The target is a metal-binding protein from Oxalobacteraceae, possibly a single domain of it.

Target sequence: MQRRHFNLAALAALALPALAHAQQSRPRITVYKDANCGCCSQWVAHLQASGFDVASHDVNDTGVYRRRFGMPDRLASCHSAQVAGYAIEGHVPAADILRLLKDQPRAIGLAVAGMPAGSPGMEDPRNPQARAAYDVLLVAADGSTSTYRRYPAIPG

Starting minibinder sequence: DIKKLIKMIDDFLDELDALAVDLENYGGMLGFVPAIKKKPSKFRQEMIENTKKSIIKKEKELIKMLKDVIKYYKKIA

Predicted starting complex, target first:
């Protein structure tokens, strides 16, 4: 059973970022992933390249955070994140997150279930334009989903 | 008895982690000003208020949990 290493100084340090965030214009997204998740790290890089301020935390069980954010377990992916009160599950493209923040719908957040090939962070370096078809889902408060954005397959 | 103490500490650490998550979320919500809106929506106001209440509740719960851990440690030490 892995635990995040906390101490009293860590609690105080977490309070200080709240004040710093009040002066920032870039959306801050907090990501919870396994330390050795390569595709998760590539997704983080995708967000950074798109202008997000990313706080990444290595955790033992991303499911703990998925459930805290209210994201249904059936939508599970390899990482869970939170931005401006919205839950983000999986390899959601930065453009769709920016649209979410603009629209501000009454919802839990967005999900891309699993790890679709060619989604952000899941690209094949030998064939980076190829992807499987996948949907970005809008997750309602009752856990139901609707299609927020559809990404058709691109054979490469 | 040692298993019980370990469980109480584990529960405290889990709740402390939950508070850290709420604090990060609260700071992010206060710091973000979407270019397309000049005032917070009712839903955004609800999210901010609910997170604030959760932080306050968790702070109180953590104090109680730590007191209980210390009391149990003294009982079995």
């Amino acid at each position: 059973m892995q635990r995040r290493h906390f101490n009293l100084a860590a609690l105080a340090a977490l309070a200080l970022p709240a004040l710093a965030h009040a002066q920032q214009s870039r959306p801050r997204i907090t990501v919870y992933k396994d330390a050795n998740c390569g595709c998760c790290s590539q997704w983080v890089a995708h967000l950074q390249a798109s202008g997000f301020d990313v706080a990444s935390h290595d955790v033992n069980d991303t499911g703990v955070y998925r459930r805290r954010f209210g994201m249904p377990d059936r939508l599970a992916s390899c990482h869970s994140a939170q931005v401006a009160g919205y839950a983000i599950e999986g390899h959601v493209p930065a453009a769709d997150i920016l649209r979410l923040l603009k629209d501000q719908p009454r919802a839990i957040g967005l999900a891309v279930a699993g790890m679709p090939a060619g989604s952000p962070g899941m690209e094949d370096p030998r064939n980076p334009q190829a992807r499987a078809a996948y949907d970005v889902l809008l997750v309602a408060a009752d856990g139901s989903t609707s299609t927020y954005r559809r990404y058709p397959a691109i054979p490469g | 008895d040692i298993k019980k103490l370990i469980k109480m500490i584990d529960d405290f650490l889990d709740e402390l982690d939950a508070l850290a998550v709420d604090l990060e979320n609260y700071g992010g919500m206060l710091g973000f000003v979407p270019a397309i809106k000049k005032k917070p929506s009712k839903f955004r106001q609800e999210m901010i208020e609910n997170t604030k209440k959760s932080i306050i509740k968790k702070e109180k719960e953590l104090i109680k949990m730590l007191k209980d851990v210390i009391k149990y440690y003294k009982k079995i030490a």

All structures and outcomes described here were computed, and none was measured in an experiment.

The variant R44->M/E59->Q was predicted to improve binding over the starting design and became the current lead. In the binder's second helix, R44 had only grazed target A84 and Q104, whereas M44 packed against target Y86 and Q104. A flexible, uncharged side chain probably suited this aromatic surface better. Position 59 made no lasting contact in either form, although its contribution was not tested separately.

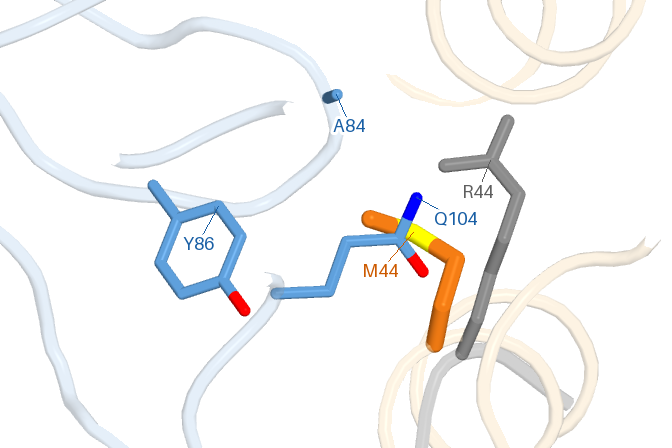
Binder R44->M beside target A84, Y86 and Q104, with the old side chain gray, the new one orange and target residues blue, as in all the close-ups. Dashes in these pictures mark polar contacts in a single prediction; the discussion ignores those that don't recur across predictions.

E24->D/E46->K ranked far lower than the current lead. In the first helix, the shorter D24 kept a salt bridge to target R28, but traded packing on target T30 and a hydrogen bond to H57 for a hydrogen bond to T30. In the second helix, K46 lost the salt bridge to target R106. Placing a positive charge near that arginine was a plausible source of the penalty.

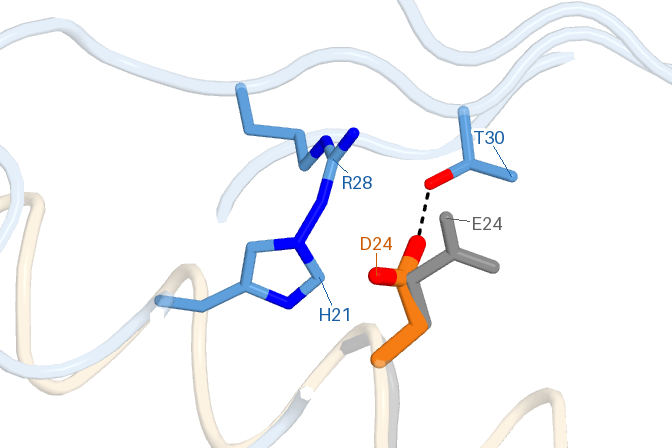
Binder E24->D near target H21, R28 and T30, with the old binder laid onto the new pose.

G28->N/F32->M was predicted to be beneficial, and both mutations were carried forward. G28 had made no steady contact, while N28 hydrogen-bonded to target H21 and packed on target R28. M32 preserved the phenylalanine's hydrophobic contacts with target A84 and L101. Binder Y26, K52 and I55 also gained packing on target L14, so the benefit may have been spread beyond the mutated sites.

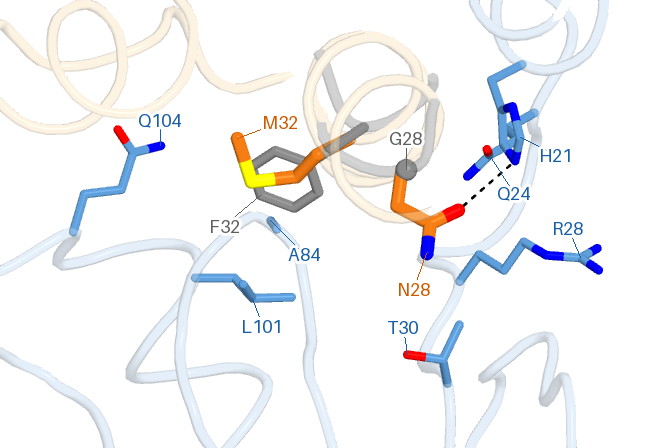
Binder F32->M and G28->N with target H21, R28, A84, L101 and their neighbors, the old binder laid onto the new pose.

A18->V/K52->M was predicted to impair binding. V18 packed on target R68 as alanine had, but M52 lost the lysine's contact with target L14. Binder D17 also stopped packing on target Y65, and N28 lost its hydrogen bond to target H21. Valine, which branches close to the backbone and favors helices less than alanine does, may have disturbed this part of the first helix.

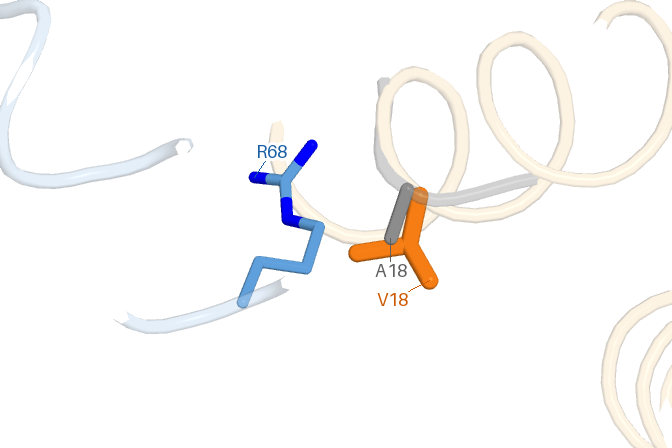
Binder A18->V beside target R68.

L23->V/M32->F/P34->E/A35->L ranked higher and replaced the current lead. L35 lay against target S25, R26 and P27, where alanine had touched Q24, R26 and P27. The restored F32 kept the packing on target A84 and L101 and added a backbone hydrogen bond to target Q24. V23 still met target P17, and position 34 remained peripheral. Leucine may have covered the target loop more fully, and removing proline may have steadied the helix, but no single mutation could be credited.

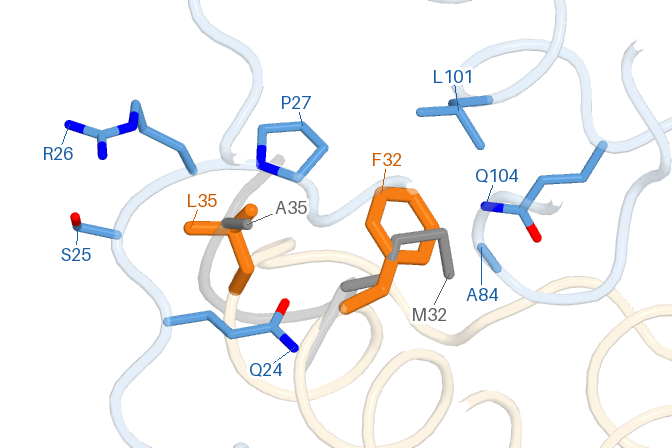
Binder A35->L and M32->F with target Q24 to P27, A84, L101 and Q104.

E24->D/F32->R was predicted to be strongly deleterious. D24 again formed a salt bridge to target R28 and a hydrogen bond to T30, without reaching H57. R32 still lay on target A84 and L101, but the backbone hydrogen bond to target Q24 disappeared and the binder shifted. A charge on this hydrophobic patch was probably costly, although the aspartate had now appeared in both large setbacks and could share the blame.

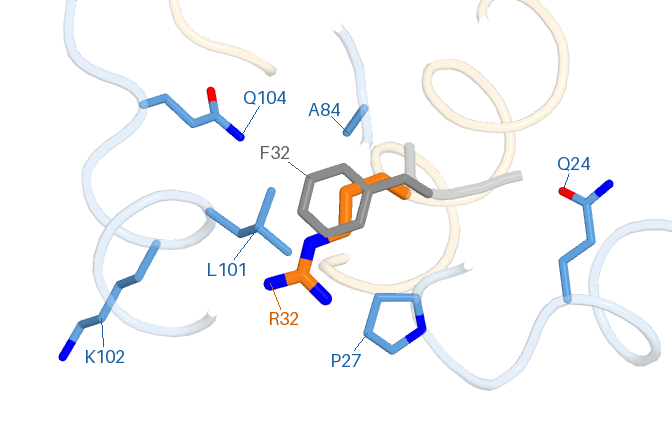
Binder F32->R among target Q24, P27, A84, L101, K102 and Q104.

N25->P/L30->I/G31->H/M44->S also ranked far lower. P25 kept contact with target Q82 but lost the hydrogen bond to the backbone of target G85, and proline tends to distort a helix. S44 hydrogen-bonded to target Q104 while giving up the packing on Y86. H31 gained contact with target H21, and position 30 stayed out of the interface. The binder moved, and its D17 lost hold of target Y65 and R68.

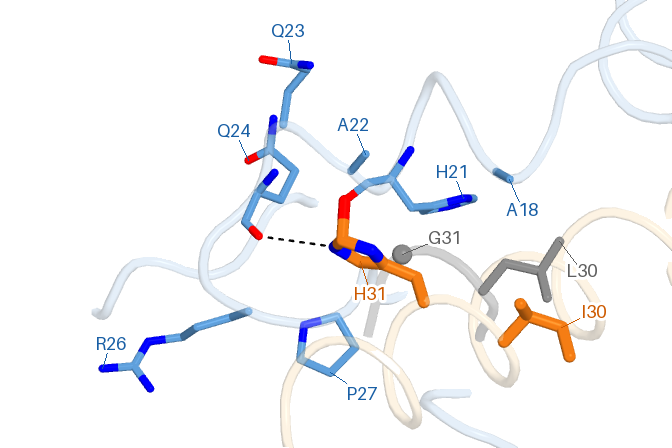
Binder G31->H and L30->I near target A18, H21 to Q24, R26 and P27.

Binding was predicted to weaken with A18->Y/V21->L/E24->L/M44->L. Y18 remained on target R68. L21 still touched target Y32 and Y65 but exchanged F69 for R68, and L24 could not hydrogen-bond to target H57. L44 no longer packed on target Y86, suggesting that hydrophobicity without methionine's reach was insufficient. The added bulk at 18 and 21 may explain why binder D17 lost its contacts with target Y65 and R68.

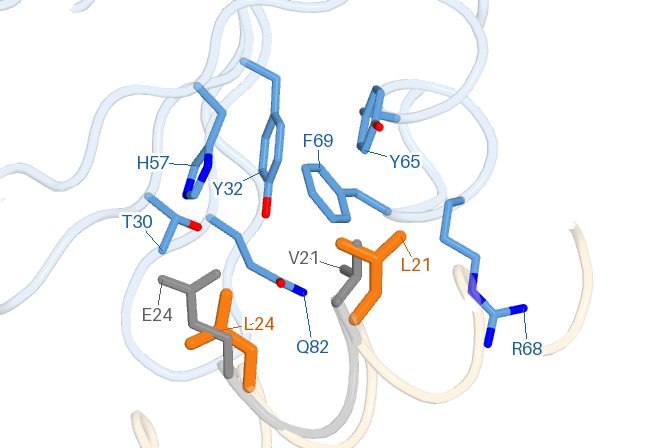
Binder V21->L and E24->L with target T30, Y32, H57, Y65, R68, F69 and Q82.

F43->I/E46->I/Q59->N/K60->N was predicted to impair binding severely. F43 had rested against target Y86, P105, R106 and A107, and E46 had paired with R106. Neither isoleucine made a steady contact, and the binder changed position. Since positions 59 and 60 lay outside the interface before and after, losing the ring and the neighboring salt bridge was the likelier cause.

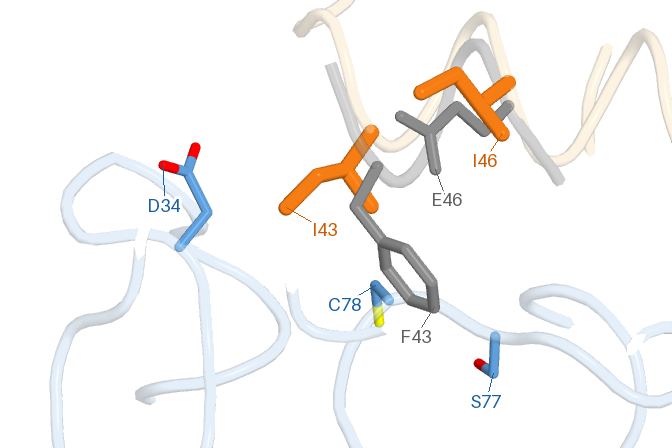
Binder F43->I and E46->I, with target D34, S77 and C78 drawn and the old binder laid onto the new pose.

G27->Q/N28->G was predicted to be neutral, and the current lead was retained. Like the glycine before it, Q27 only brushed the target around P17 and Q24. G28 gave up the asparagine's packing on target R28. That contact therefore appeared dispensable in this background, unless the two mutations offset each other.

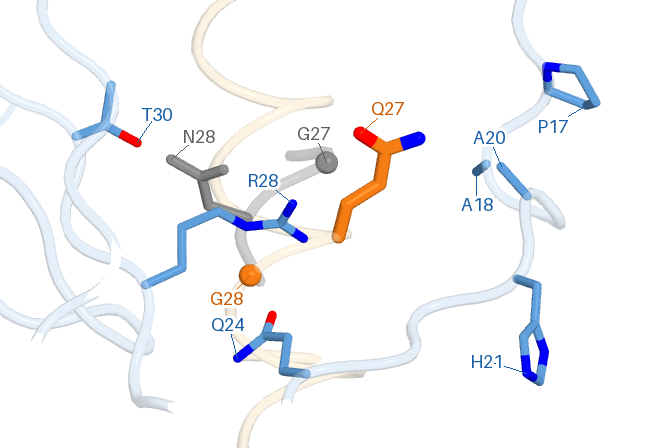
Binder G27->Q and N28->G near target P17, A18, A20, H21, Q24, R28 and T30.

A18->Y/G31->L/L35->S/M47->L ranked lower. The small, polar S35 lost the packing on target S25, R26 and P27, and L47 kept target G85 but lost Y86. Y18 stayed on target R68, while L31 found no stable partner. The binder shifted, consistent with reduced hydrophobic contact from both helices.

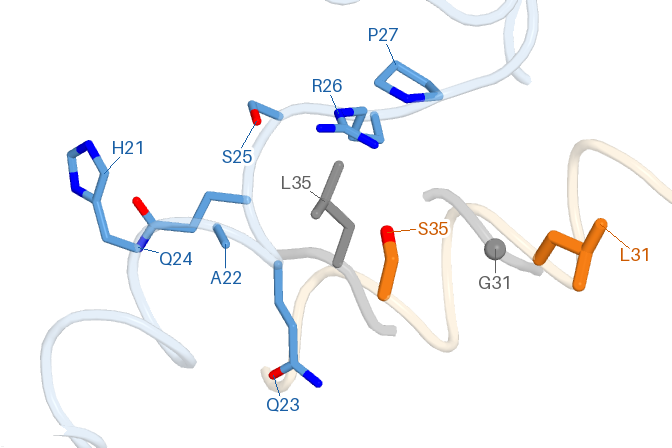
Binder L35->S and G31->L beside target H21 to P27.

D17->P/S41->V/E46->Q/K52->R was predicted to be highly deleterious. P17 in the binder lost the aspartate's salt bridge to target R68 and its hydrogen bond and packing with Y65, besides placing proline within a helix. In the binder's loop, V41 kept its packing and backbone hydrogen bond with target Q104, but had no hydroxyl for the side-chain bond. Q46 reduced the salt bridge with target R106 to a hydrogen bond, and position 52 made no steady contact. The loss of both charge pairs probably mattered.

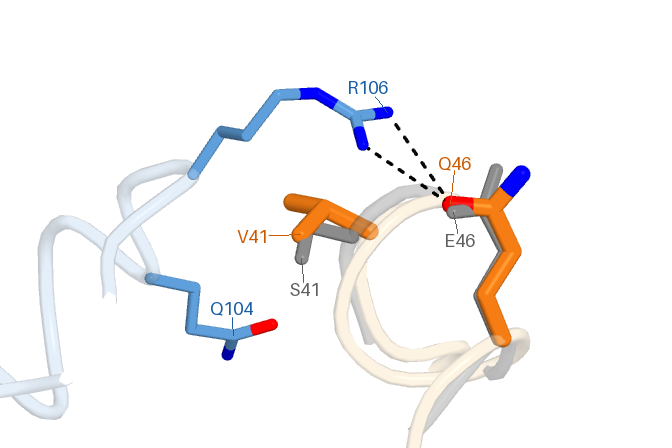
Binder S41->V and E46->Q with target Q104 and R106.

N25->S/N28->Y/G31->M/M47->Y ranked far below the current lead. S25 hydrogen-bonded to target Q82 instead of the G85 backbone. Y47 formed its own bond to that backbone but did not pack on target Y86. Y28 still lay on target R28, and M31 barely reached the target. The binder moved, separating its V21 from target Y32 and its F43 from target A107, so the new hydrogen bonds apparently did not compensate for poorer packing.

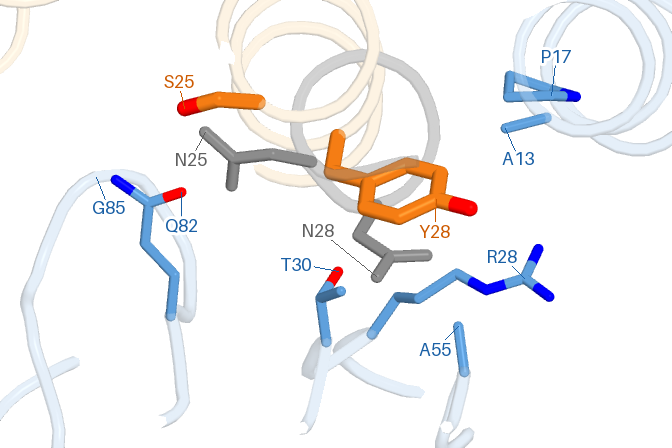
Binder N28->Y and N25->S with target R28, T30, Q82, G85 and nearby residues.

D17->G/S41->T was predicted to impair binding. T41 reproduced all of the serine's interactions with target Q104, whereas G17 lost target Y65 and only grazed R68. Binder V21 also left target Y32, and N25 lost its bond to the target G85 backbone. Because threonine preserved the local contacts, removal of the aspartate was the more convincing explanation.

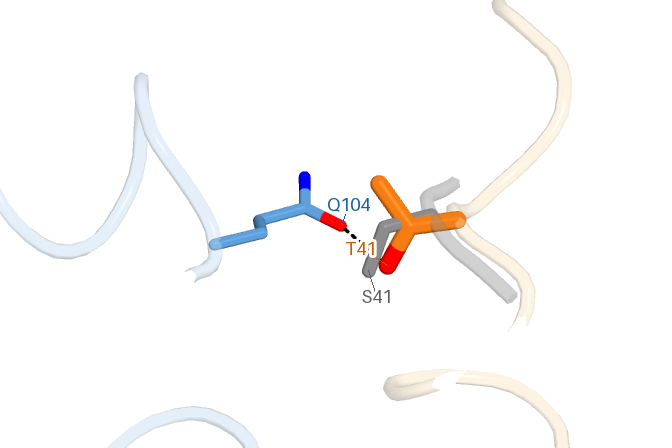
Binder S41->T beside target Q104.

F43->H/K71->E left predicted binding essentially unchanged and was not adopted. H43 packed on target Y86, P105 and R106, as phenylalanine had, and hydrogen-bonded to the backbone of A107. Position 71 stayed clear of the target. Together with the earlier isoleucine variant, this suggested that a flat ring suited position 43 even when it was partly polar.

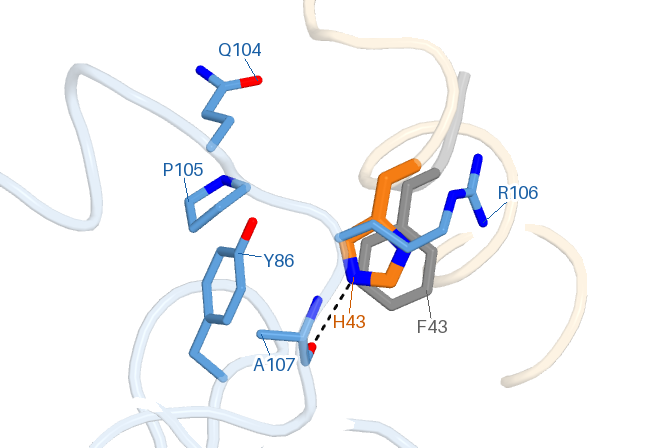
Binder F43->H with target Y86 and Q104 to A107.

D17->E/A18->I/Y26->L/L35->A was predicted to be deleterious. E17 retained the contacts with target Y65 and touched target R3, but lost the salt bridge to R68, so keeping the charge did not preserve the geometry. I18 still packed on target R68, and position 26 had no steady contact. A35 touched target S25 but no longer R26 or P27. A new salt bridge from binder D22 to target R68 was evidently insufficient compensation.

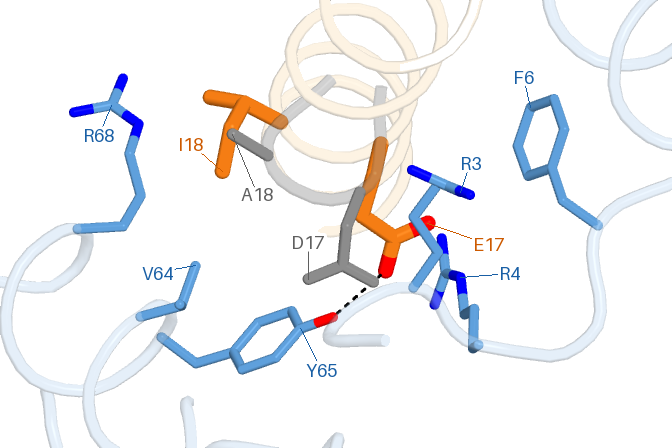
Binder D17->E and A18->I near target R3, R4, F6, V64, Y65 and R68.

E34->K/M44->K ranked lower. Position 34 went from a faint contact with target A22 to no steady contact. K44 hydrogen-bonded to the backbone of target A84 in place of packing on Y86 and Q104, and the binder shifted, pulling its S41 away from target Q104. Like the starting arginine, lysine seemed a poor substitute for methionine on this surface.

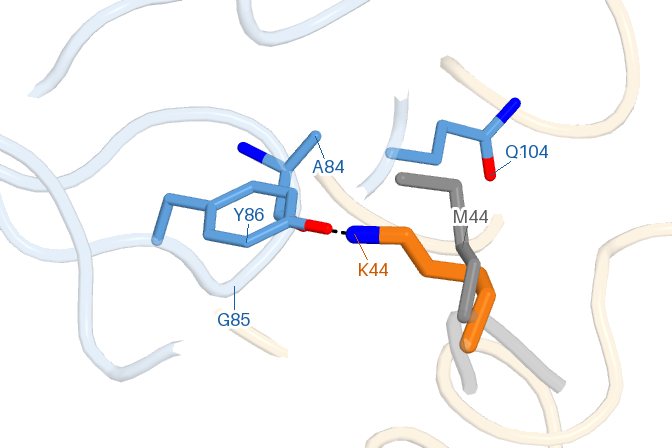
Binder M44->K with target A84, G85, Y86 and Q104.

G27->N/D68->E was predicted to be neutral, leaving the current lead in place. G27 had lightly touched target P17, H21 and Q24, while N27 made no steady contact. Binder position 68 did not engage the target in either form. Both sites appeared tolerant of these substitutions.

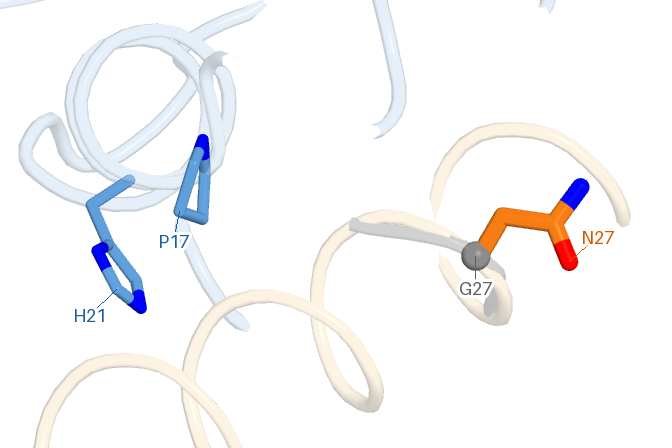
Binder G27->N near target P17 and H21.

P40->V/F43->Y was predicted to impair binding greatly, and no reliable bound arrangement emerged. P40 had barely met target Q104 but may have held the binder's loop in shape. Alternatively, the tyrosine hydroxyl may not have fitted where F43 lay against target Y86 and P105 to A107. Without a dependable structure, the contacts could not distinguish these possibilities.

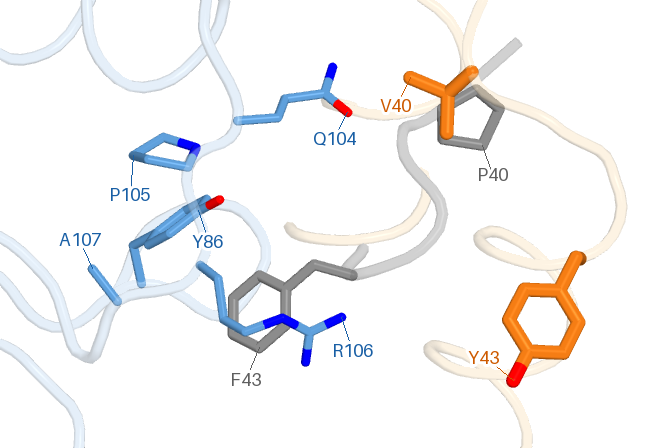
Binder F43->Y and P40->V with target Y86 and Q104 to A107, the variant laid onto the earlier design's pose.

The best design overall was the lead established by L23->V/M32->F/P34->E/A35->L. It differed from the start by L23->V/G28->N/P34->E/A35->L/R44->M/E59->Q, ranked far higher, and had a confidently predicted interface.

Final minibinder sequence: DIKKLIKMIDDFLDELDALAVDVENYGNMLGFVELIKKKPSKFMQEMIENTKKSIIKKQKELIKMLKDVIKYYKKIA

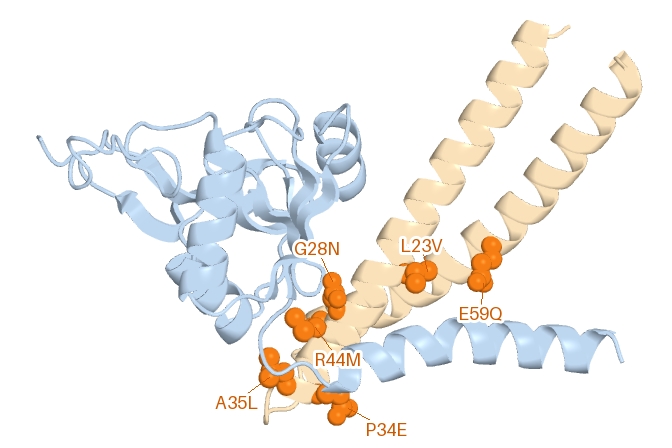
The whole final complex, with the target pale blue, the binder pale orange and side chains that differ from the start shown as orange spheres.

Although mutations were always tested in groups, the predictions favored a consistent pattern. Along the binder's first helix, they favored aspartate at 17 for target Y65 and R68, a small alanine at 18, and a compact valine at 21 against target Y32, Y65 and F69. Glutamate at 24 reached target T30 and H57, and asparagine at 25 bonded to the target G85 backbone. Nonpolar side chains completed this face, with M29 on target A84 and G85, phenylalanine or methionine at 32 on target A84 and L101, and leucine at 35 on target S25 to P27.

In the binder's loop and second helix, the predictions favored a small hydroxyl-bearing residue at 41 for target Q104, phenylalanine or histidine at 43 against target Y86 and P105 to A107, methionines at 44 and 47 on target Y86, and glutamate at 46 opposite target R106. Binder positions 27, 28, 68 and 71 tolerated some change. The features to avoid, judging from lower-ranked variants, were proline at 17 or 25, added bulk at 18, aspartate at 24, positive charge at 32 or 44, a small residue at 35, valine at 40 combined with tyrosine at 43, and loss of the acidic partners of target R68 and R106.